Target, pyruvate carboxylase subunit B from Geoglobus acetivorans (possibly a single domain of it): MSVYHDLKKSLEKYFEDVREGGFSYKRIEWELDNLIYPYIGNFLATGDISRDEARELFRYCEERLKEFREDL

Starting nanobody: QVQLVESGGGVVQTGDSLMLSCTVSGHISSTNDMGWFRQTPRKQREFVAAIASKGGLTIYGNSVKGRFTVSRDNAKNMVYLRMNSLKPEDTAVYFCAVQRKIDVYFGRPSAYDYWGQGTQVTVSS

The predicted pose of the binder on its target:
């Protein structure tokens, strides 16, 4: 499997777990900004994923993050 | 089999520096990332730092950022944790660990398959 697919699978599991656990928007945003995005960015920097693949992973995360928004 | 051995722990004073080492033996993929965790009695293991196998990425837990530095020497199969400005709150058993697969949970113990025995760090007031 490609690095892209491995990252995507791991992200899908992450968002399933945080949804089931009832995590707050702020906590998920912090984990993305401080842990997950740097991790994805490193694979881009090493050439293990393409620029388009990185962009798609970041977009996926941002779309999933919107589901936890509490600004009603 | 992969084996990890931490060393360099001890008793130090507040404000001191200390360097921990982790020797890794056995068959390790070039894609294996390494992490440092710490544990006090009756608490879950806390993420301290991670270092990628390539690309130079280092990531730190919030409580140690700016004070601790993780590094690796692939030629020697060693990973290091330099701890500066130590506080009593840093007192813990420190573990190194190896991640076998790509996992965005790398700040959680569950993402790591191999662990060292731990080395005690005690910081006196």
């Amino acid at each position: 499997m490609s690095v892209y697919h491995d990252l995507k699978k791991s992200l899908e599991k992450y968002f399933e777990d945080v949804r089931e656990g009832g995590f707050s928007y702020k906590r998920i945003e912090w984990e993305l900004d401080n842990l997950i995005y740097p991790y994805i960015g490193n694979f881009l920097a090493t050439g293990d994923i393409s620029r388009d693949e990185a962009r798609e992973l970041f977009r996926y995360c941002e779309e999933r993050l919107k589901e936890f928004r509490e600004d009603l | 089999q992969v084996q990890l051995v931490e060393s360099g722990g001890g008793v130090v004073q507040t404000g001191d520096s200390l360097m921990l080492s982790c020797t890794v033996s056995g068959h390790i993929s070039s894609t294996n990332d390494m992490g440092w965790f710490r544990q006090t009695p009756r608490k879950q293991r806390e993420f301290v730092a991670a270092i990628a196998s390539k690309g130079g990425l280092t990531i730190y837990g919030n409580s140690v950022k700016g004070r601790f530095t993780v590094s690796r020497d692939n030629a020697k199969n060693m990973v290091y944790l330099r701890m500066n400005s130590l506080k009593p709150e840093d007192t813990a058993v420190y573990f190194c660990a190896v991640q076998r697969k790509i996992d965005v949970y790398f700040g959680r113990p569950s993402a790591y398959d191999y662990w060292g025995q731990g080395t005690q760090v005690t910081v006196s007031s």

Residues were numbered sequentially along each chain, without an antibody numbering scheme. The site was mostly helical, with a hydrophobic surface formed by target residues Leu7, Leu11, Tyr14, Leu35, Ile36, Tyr39 and Phe43, and polar groups including Ser10, Asp17, Glu31, Asn42 and Asp48. In the starting design, the nanobody's CDR3 lay across that surface, CDR2 met the stretch from Leu35 to Asp48, and framework Asn62 rested on the target's Trp30.

All structures and binding changes here were computed, and none was measured in the lab. Each trial was compared with the parent, the best design up to that point.

## Trial 1: R108E

R108E, in CDR3, was expected to reduce affinity. Arg108 had formed a salt bridge with the target's Glu31 while sitting near the positive Arg27. Glutamate made no stable contact with either, which suggested that the salt bridge was worth more than relief from the like charge. The starting design remained the parent.

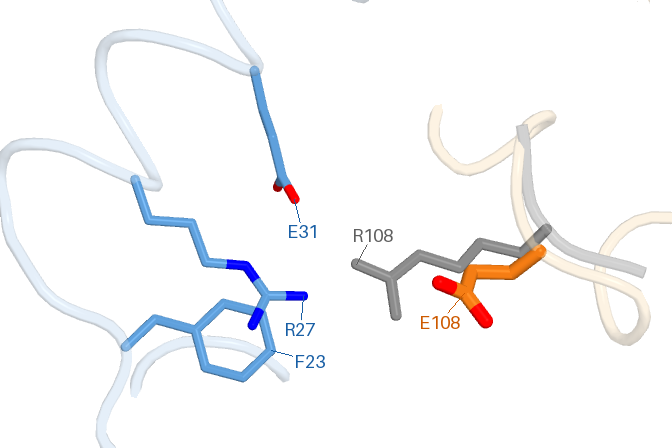
R108E near target Phe23, Arg27 and Glu31, with the old side chain in gray, the new one in orange and target residues in blue. Each close-up shows one of several predicted models, with close polar atoms joined by dashes; a bond that most other predictions lack is treated as absent in the text.

## Trial 2: A52P

With A52P in CDR2, predicted affinity was essentially unchanged. Alanine and proline both only grazed the target's Asn42, so the position appeared to contribute little directly. The edit was not kept.

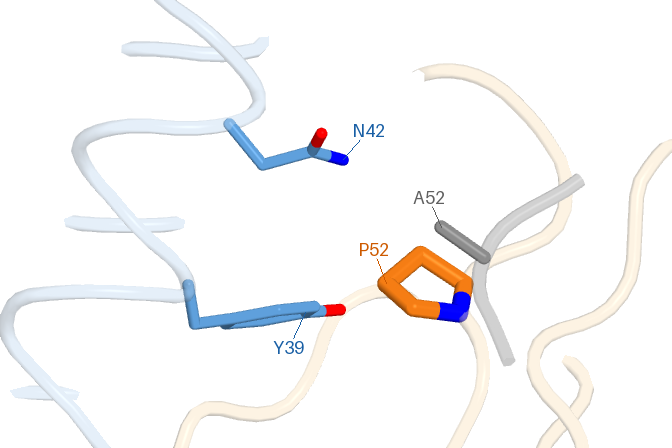
A52P beside target Tyr39 and Asn42.

## Trial 3: F106W

The CDR3 edit F106W was predicted to bind worse and was dropped. Phe106 had packed against the target's Leu35 and Tyr39. Tryptophan kept the Tyr39 contact but traded packing on Leu35 for a hydrogen bond to its backbone. The smaller, wholly nonpolar ring probably fitted this patch better.

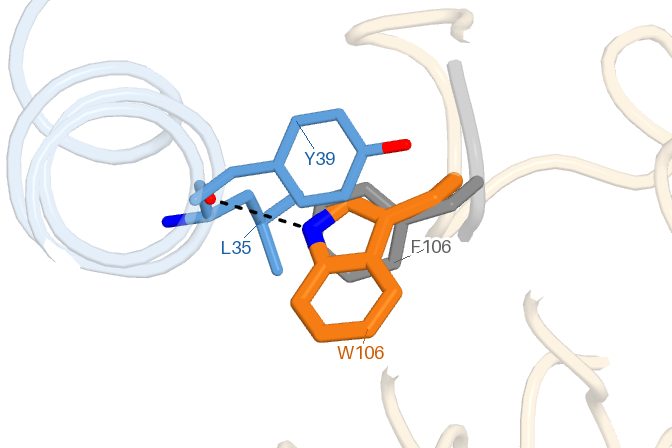
F106W with target Leu35 and Tyr39.

## Trial 4: K54R

K54R, in CDR2, left predicted affinity about level. Arginine preserved the salt bridge to the target's Asp48 and the backbone hydrogen bond to Asn42, but lost lysine's packing on Thr46. Either positive side chain seemed adequate in this setting, and the parent stayed as it was.

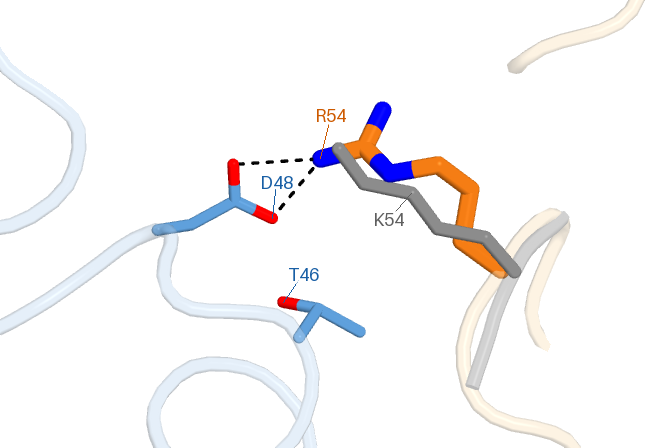
K54R near target Thr46 and Asp48.

## Trial 5: I59P

Predicted affinity fell with I59P in CDR2. Ile59 had packed on the target's Leu35, which the shorter proline hardly reached. Losing that hydrophobic contact was a plausible cause, though proline may also have strained the backbone. Ile59 was retained.

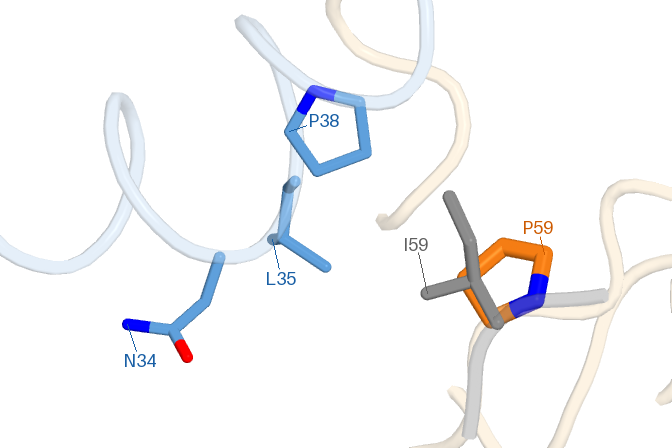
I59P near target Asn34, Leu35 and Pro38.

## Trial 6: V104I

V104I, in CDR3, was predicted to bind far more weakly and was discarded. Val104 had sat among the target's Ser10, Leu11, Tyr14, Ile36 and Tyr39, with a backbone hydrogen bond to Ser10. Isoleucine kept all of these, so the contacts did not explain the loss. One possibility was that the pocket had no room for an extra carbon.

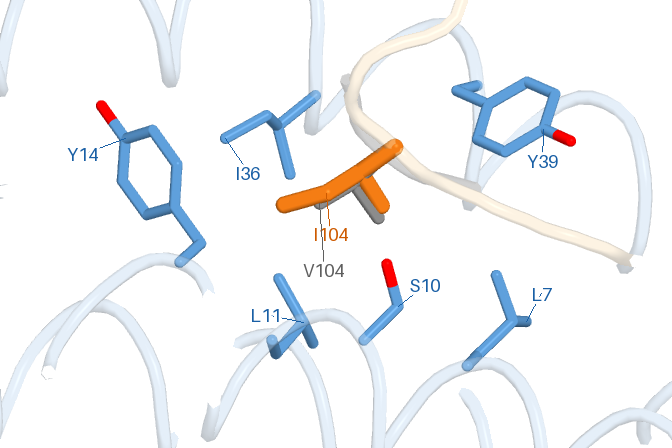
V104I among target Leu7, Ser10, Leu11, Tyr14, Ile36 and Tyr39.

## Trial 7: A52D/L57Q

The CDR2 pair A52D/L57Q was expected to hurt considerably. Leu57 had packed on the target's Pro38, Tyr39 and Asn42, whereas glutamine held only Asn42. Asp52 merely brushed the target's Thr46, and the binder's Lys54 lost its contacts with Asn42 and Thr46. Added polarity may have unsettled CDR2, but the two effects could not be separated. Neither edit was kept.

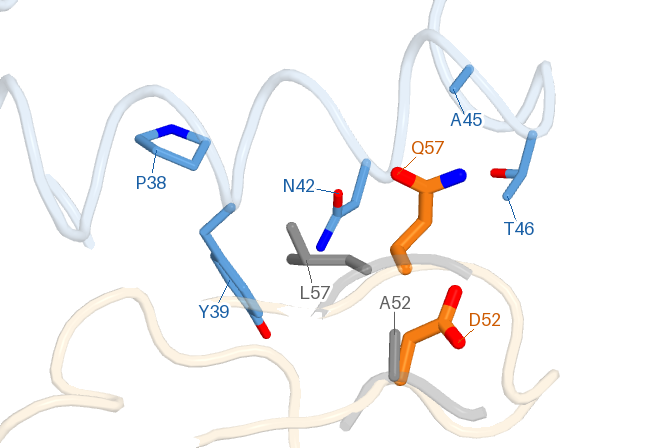
A52D/L57Q with target Pro38, Tyr39, Asn42, Ala45 and Thr46.

## Trial 8: V104M

V104M lowered predicted affinity sharply. The complex could no longer be modelled with confidence, so methionine's contacts were unknown. Together with the isoleucine result, this suggested that the pocket around the target's Leu11 and Ile36 was too tight for side chains larger than valine, which stayed.

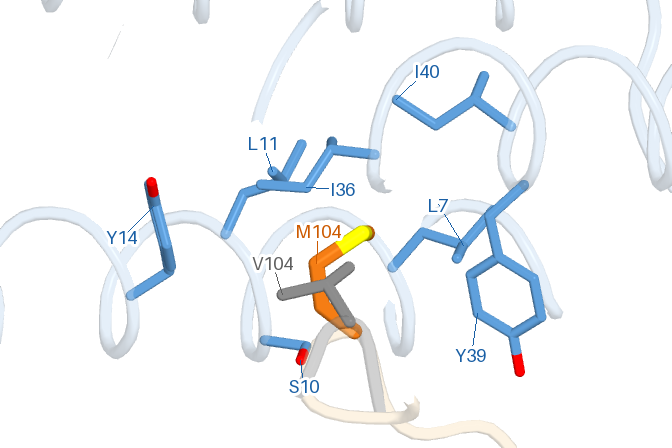
V104M among target Leu7, Ser10, Leu11, Tyr14, Ile36, Tyr39 and Ile40.

## Trial 9: I102V/V104I

Combining I102V/V104I in CDR3 was expected to reduce affinity greatly, and both edits were dropped. Ile102 had covered the target's Val3, Asp6, Leu7 and Phe43, but the variant gave no reliable binding geometry to compare. V104I had already been costly alone, so little could be concluded about valine at 102 except that it did not rescue the design.

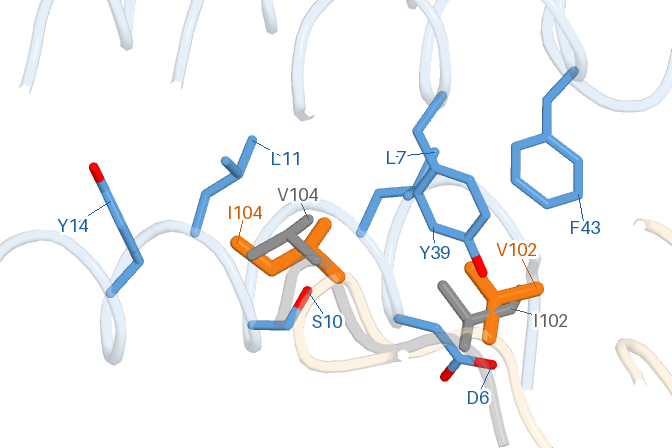
I102V/V104I with target Asp6, Leu7, Ser10, Leu11, Tyr14, Tyr39 and Phe43.

## Trial 10: G55A/F106W

G55A/F106W, spanning CDR2 and CDR3, was predicted to bind much worse. Trp106 again exchanged packing on the target's Leu35 for a hydrogen bond. Ala55, like glycine, scarcely contacted the target's Asn42 and Thr46, but the adjacent binder residue Lys54 lost its backbone hydrogen bond to Asn42. The drop exceeded that of F106W alone, hinting that the loop needed glycine's backbone freedom. The starting design was still the parent.

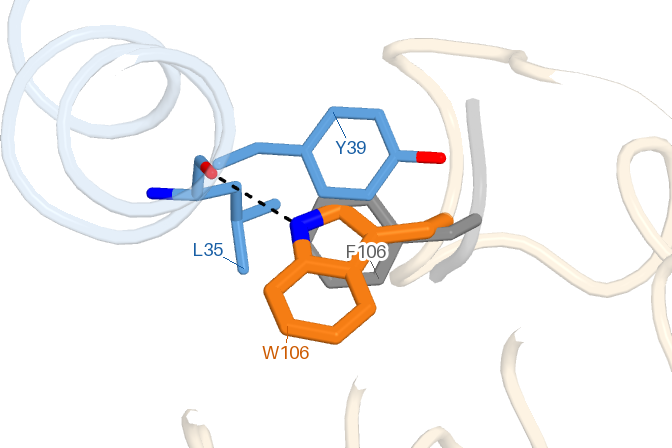
F106W, one edit of the pair, with target Leu35 and Tyr39.

## Trial 11: K54R/D103S

K54R/D103S, also spanning CDR2 and CDR3, was predicted to bind more tightly and became the parent. Arg54 kept lysine's contacts with the target's Asn42, Thr46 and Asp48. Asp103 had hydrogen bonded to the target's Ser10 and, through its backbone, to Tyr39, while serine only skimmed both.

Elsewhere, the binder's Asp33 in CDR1 gained packing and a hydrogen bond on Tyr39, and its Tyr105 packed on the target's Lys13. The Asp33 contacts had also appeared with F106W, so they were not a sufficient explanation. K54R alone had been neutral and D103S was never tried alone, so the gain could be assigned only to the pair.

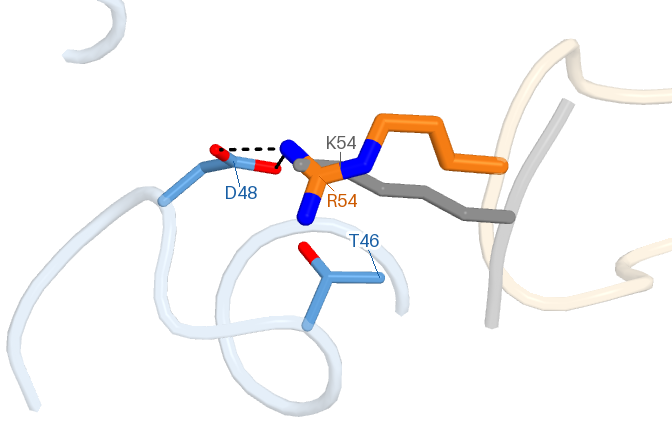
K54R, one edit of the pair, near target Thr46 and Asp48.

## Trial 12: G107Y

Predicted affinity rose with G107Y in CDR3, and the edit was carried forward. Glycine had made no lasting contact. Tyrosine packed on the target's Glu31 and Leu35 and hydrogen bonded to Glu31, so a ring with a polar tip appeared to suit this boundary between hydrophobic and charged surface.

The rest of the loop adjusted. Binder residues Gln99 and Ser103 gained hydrogen bonds to the target's Tyr39, and Tyr105 gained one to Asp17, while Ile102 and Val104 gave up some packing.

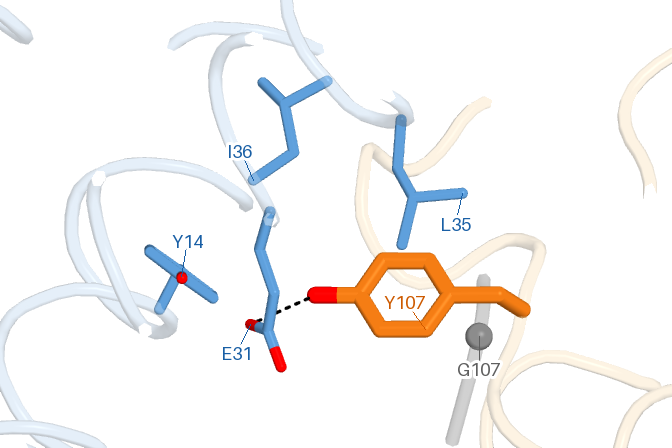
G107Y with target Tyr14, Glu31, Leu35 and Ile36.

## Trial 13: Y105N

Y105N, in CDR3, was expected to enhance affinity and gave the next parent. Tyr105 had packed on the target's Tyr14 and hydrogen bonded to Asp17. Asparagine kept the Tyr14 contact and bonded instead to the backbone of the target's Ser10, while the binder's Val104 regained its packing on Tyr39. The short amide may have seated the loop more closely against the helix.

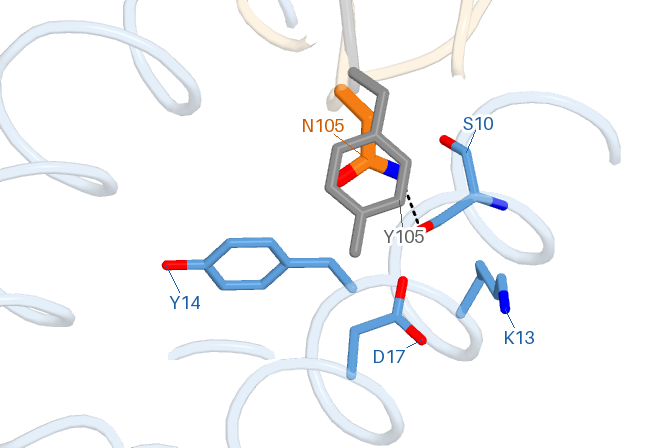
Y105N near target Ser10, Lys13, Tyr14 and Asp17.

## Trial 14: S103I

With S103I, predicted affinity fell steeply. Ser103's backbone hydrogen bond to the target's Tyr39 disappeared, as did the bond from the binder's Asn105 to Ser10. Isoleucine itself made little contact, and new packing by other binder residues did not compensate. A bulky, branched side chain probably distorted this part of CDR3. Ser103 was retained.

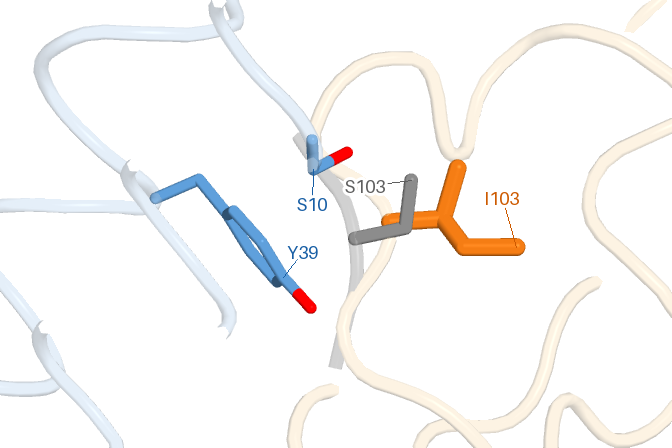
S103I with target Ser10 and Tyr39.

## Trial 15: L57H/S103G

The L57H/S103G variant was predicted to bind far more weakly and was set aside. His57 kept leucine's contact with the target's Asn42 but lost Tyr39, as glutamine had. Gly103 preserved the backbone hydrogen bond to Tyr39, yet the binder's Gln99 and Asn105 lost their bonds to Tyr39 and Ser10, respectively. Poorer CDR2 packing, a looser CDR3 or both could have been responsible.

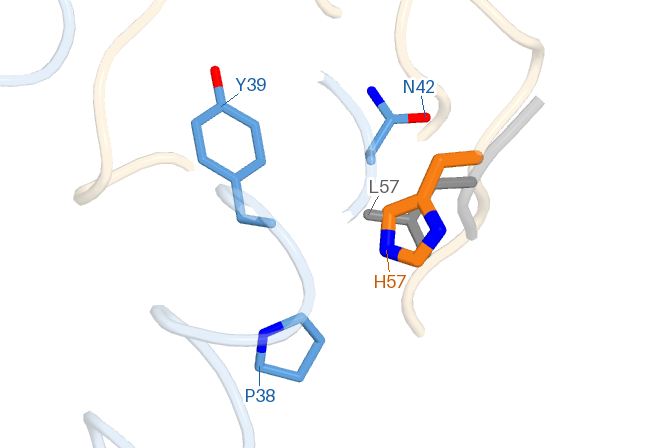
L57H, one edit of the pair, near target Pro38, Tyr39 and Asn42.

## Trial 16: F106A

F106A was expected to hurt substantially. Alanine reached neither Leu35 nor Tyr39, the target residues on which the phenyl ring had rested. Since tryptophan had also fared worse, the position appeared to need a hydrophobic group of about phenylalanine's size. The parent was unchanged.

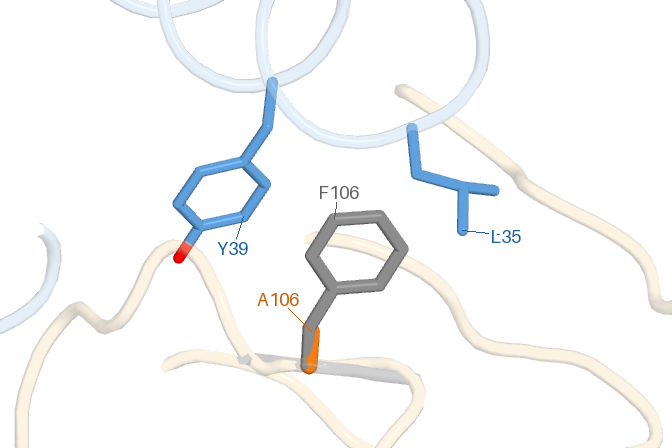
F106A with target Leu35 and Tyr39.

## Trial 17: R54K

The reversion R54K was predicted to bind worse, so arginine stayed. Lysine kept the salt bridge to the target's Asp48 and the backbone hydrogen bond to Asn42, but lacked arginine's packing on Asp48. The two residues had been about equal in the starting design, so arginine's advantage seemed to depend on the other edits.

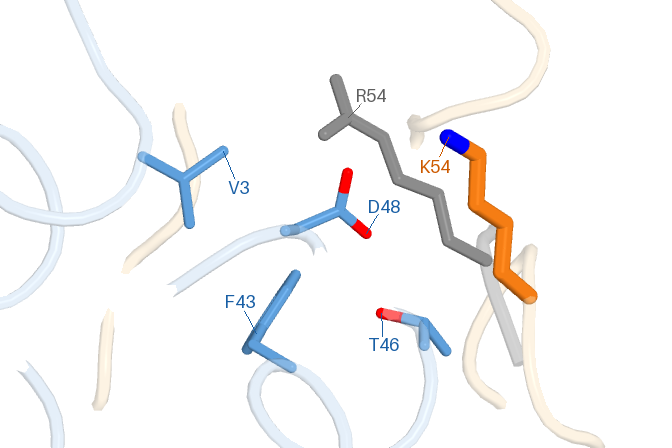
R54K near target Val3, Phe43, Thr46 and Asp48.

## The final design

The best design came from trial 13 and carried K54R/D103S/Y105N/G107Y. It was predicted to bind far more tightly than the start, with a confidently modelled interface.

Final nanobody: QVQLVESGGGVVQTGDSLMLSCTVSGHISSTNDMGWFRQTPRKQREFVAAIASRGGLTIYGNSVKGRFTVSRDNAKNMVYLRMNSLKPEDTAVYFCAVQRKISVNFYRPSAYDYWGQGTQVTVSS

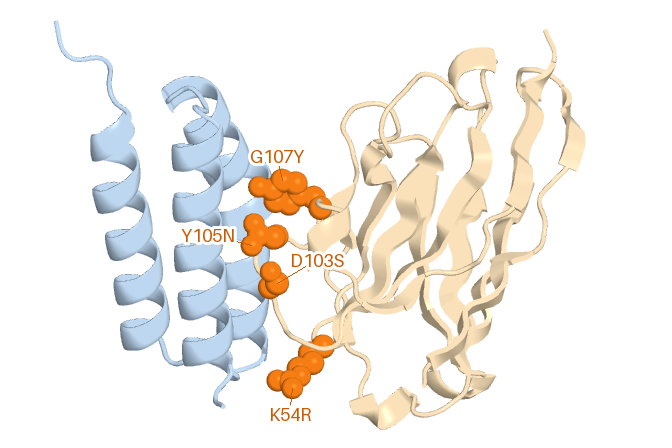
The final complex, with the target in pale blue, the binder in pale orange and side chains that differ from the start as orange spheres.

## What the predictions favored

The predictions favored a hydrophobic CDR3 core of closely matched size. Val104 filled the pocket at the target's Leu11 and Ile36, Phe106 lay on Leu35 and Tyr39, and Ile102, never changed alone, covered Val3, Leu7 and Phe43. The target's Tyr39 was the hub, also receiving packing from the binder's Leu57 and hydrogen bonds from Asp33, Gln99 and the Ser103 backbone.

Around that core, the preferred binder residues were small and polar at 103 and 105, tyrosine at 107 against the target's Glu31 and Leu35, and arginine at 54 and 108 opposite Asp48 and Glu31. The changes to avoid were enlarging Val104, making Phe106 much larger or smaller, and placing isoleucine at 103, proline at 59 or glutamate at 108. Polar replacements for Leu57 and alanine at 55 also looked unfavorable, though they were tried only alongside other edits.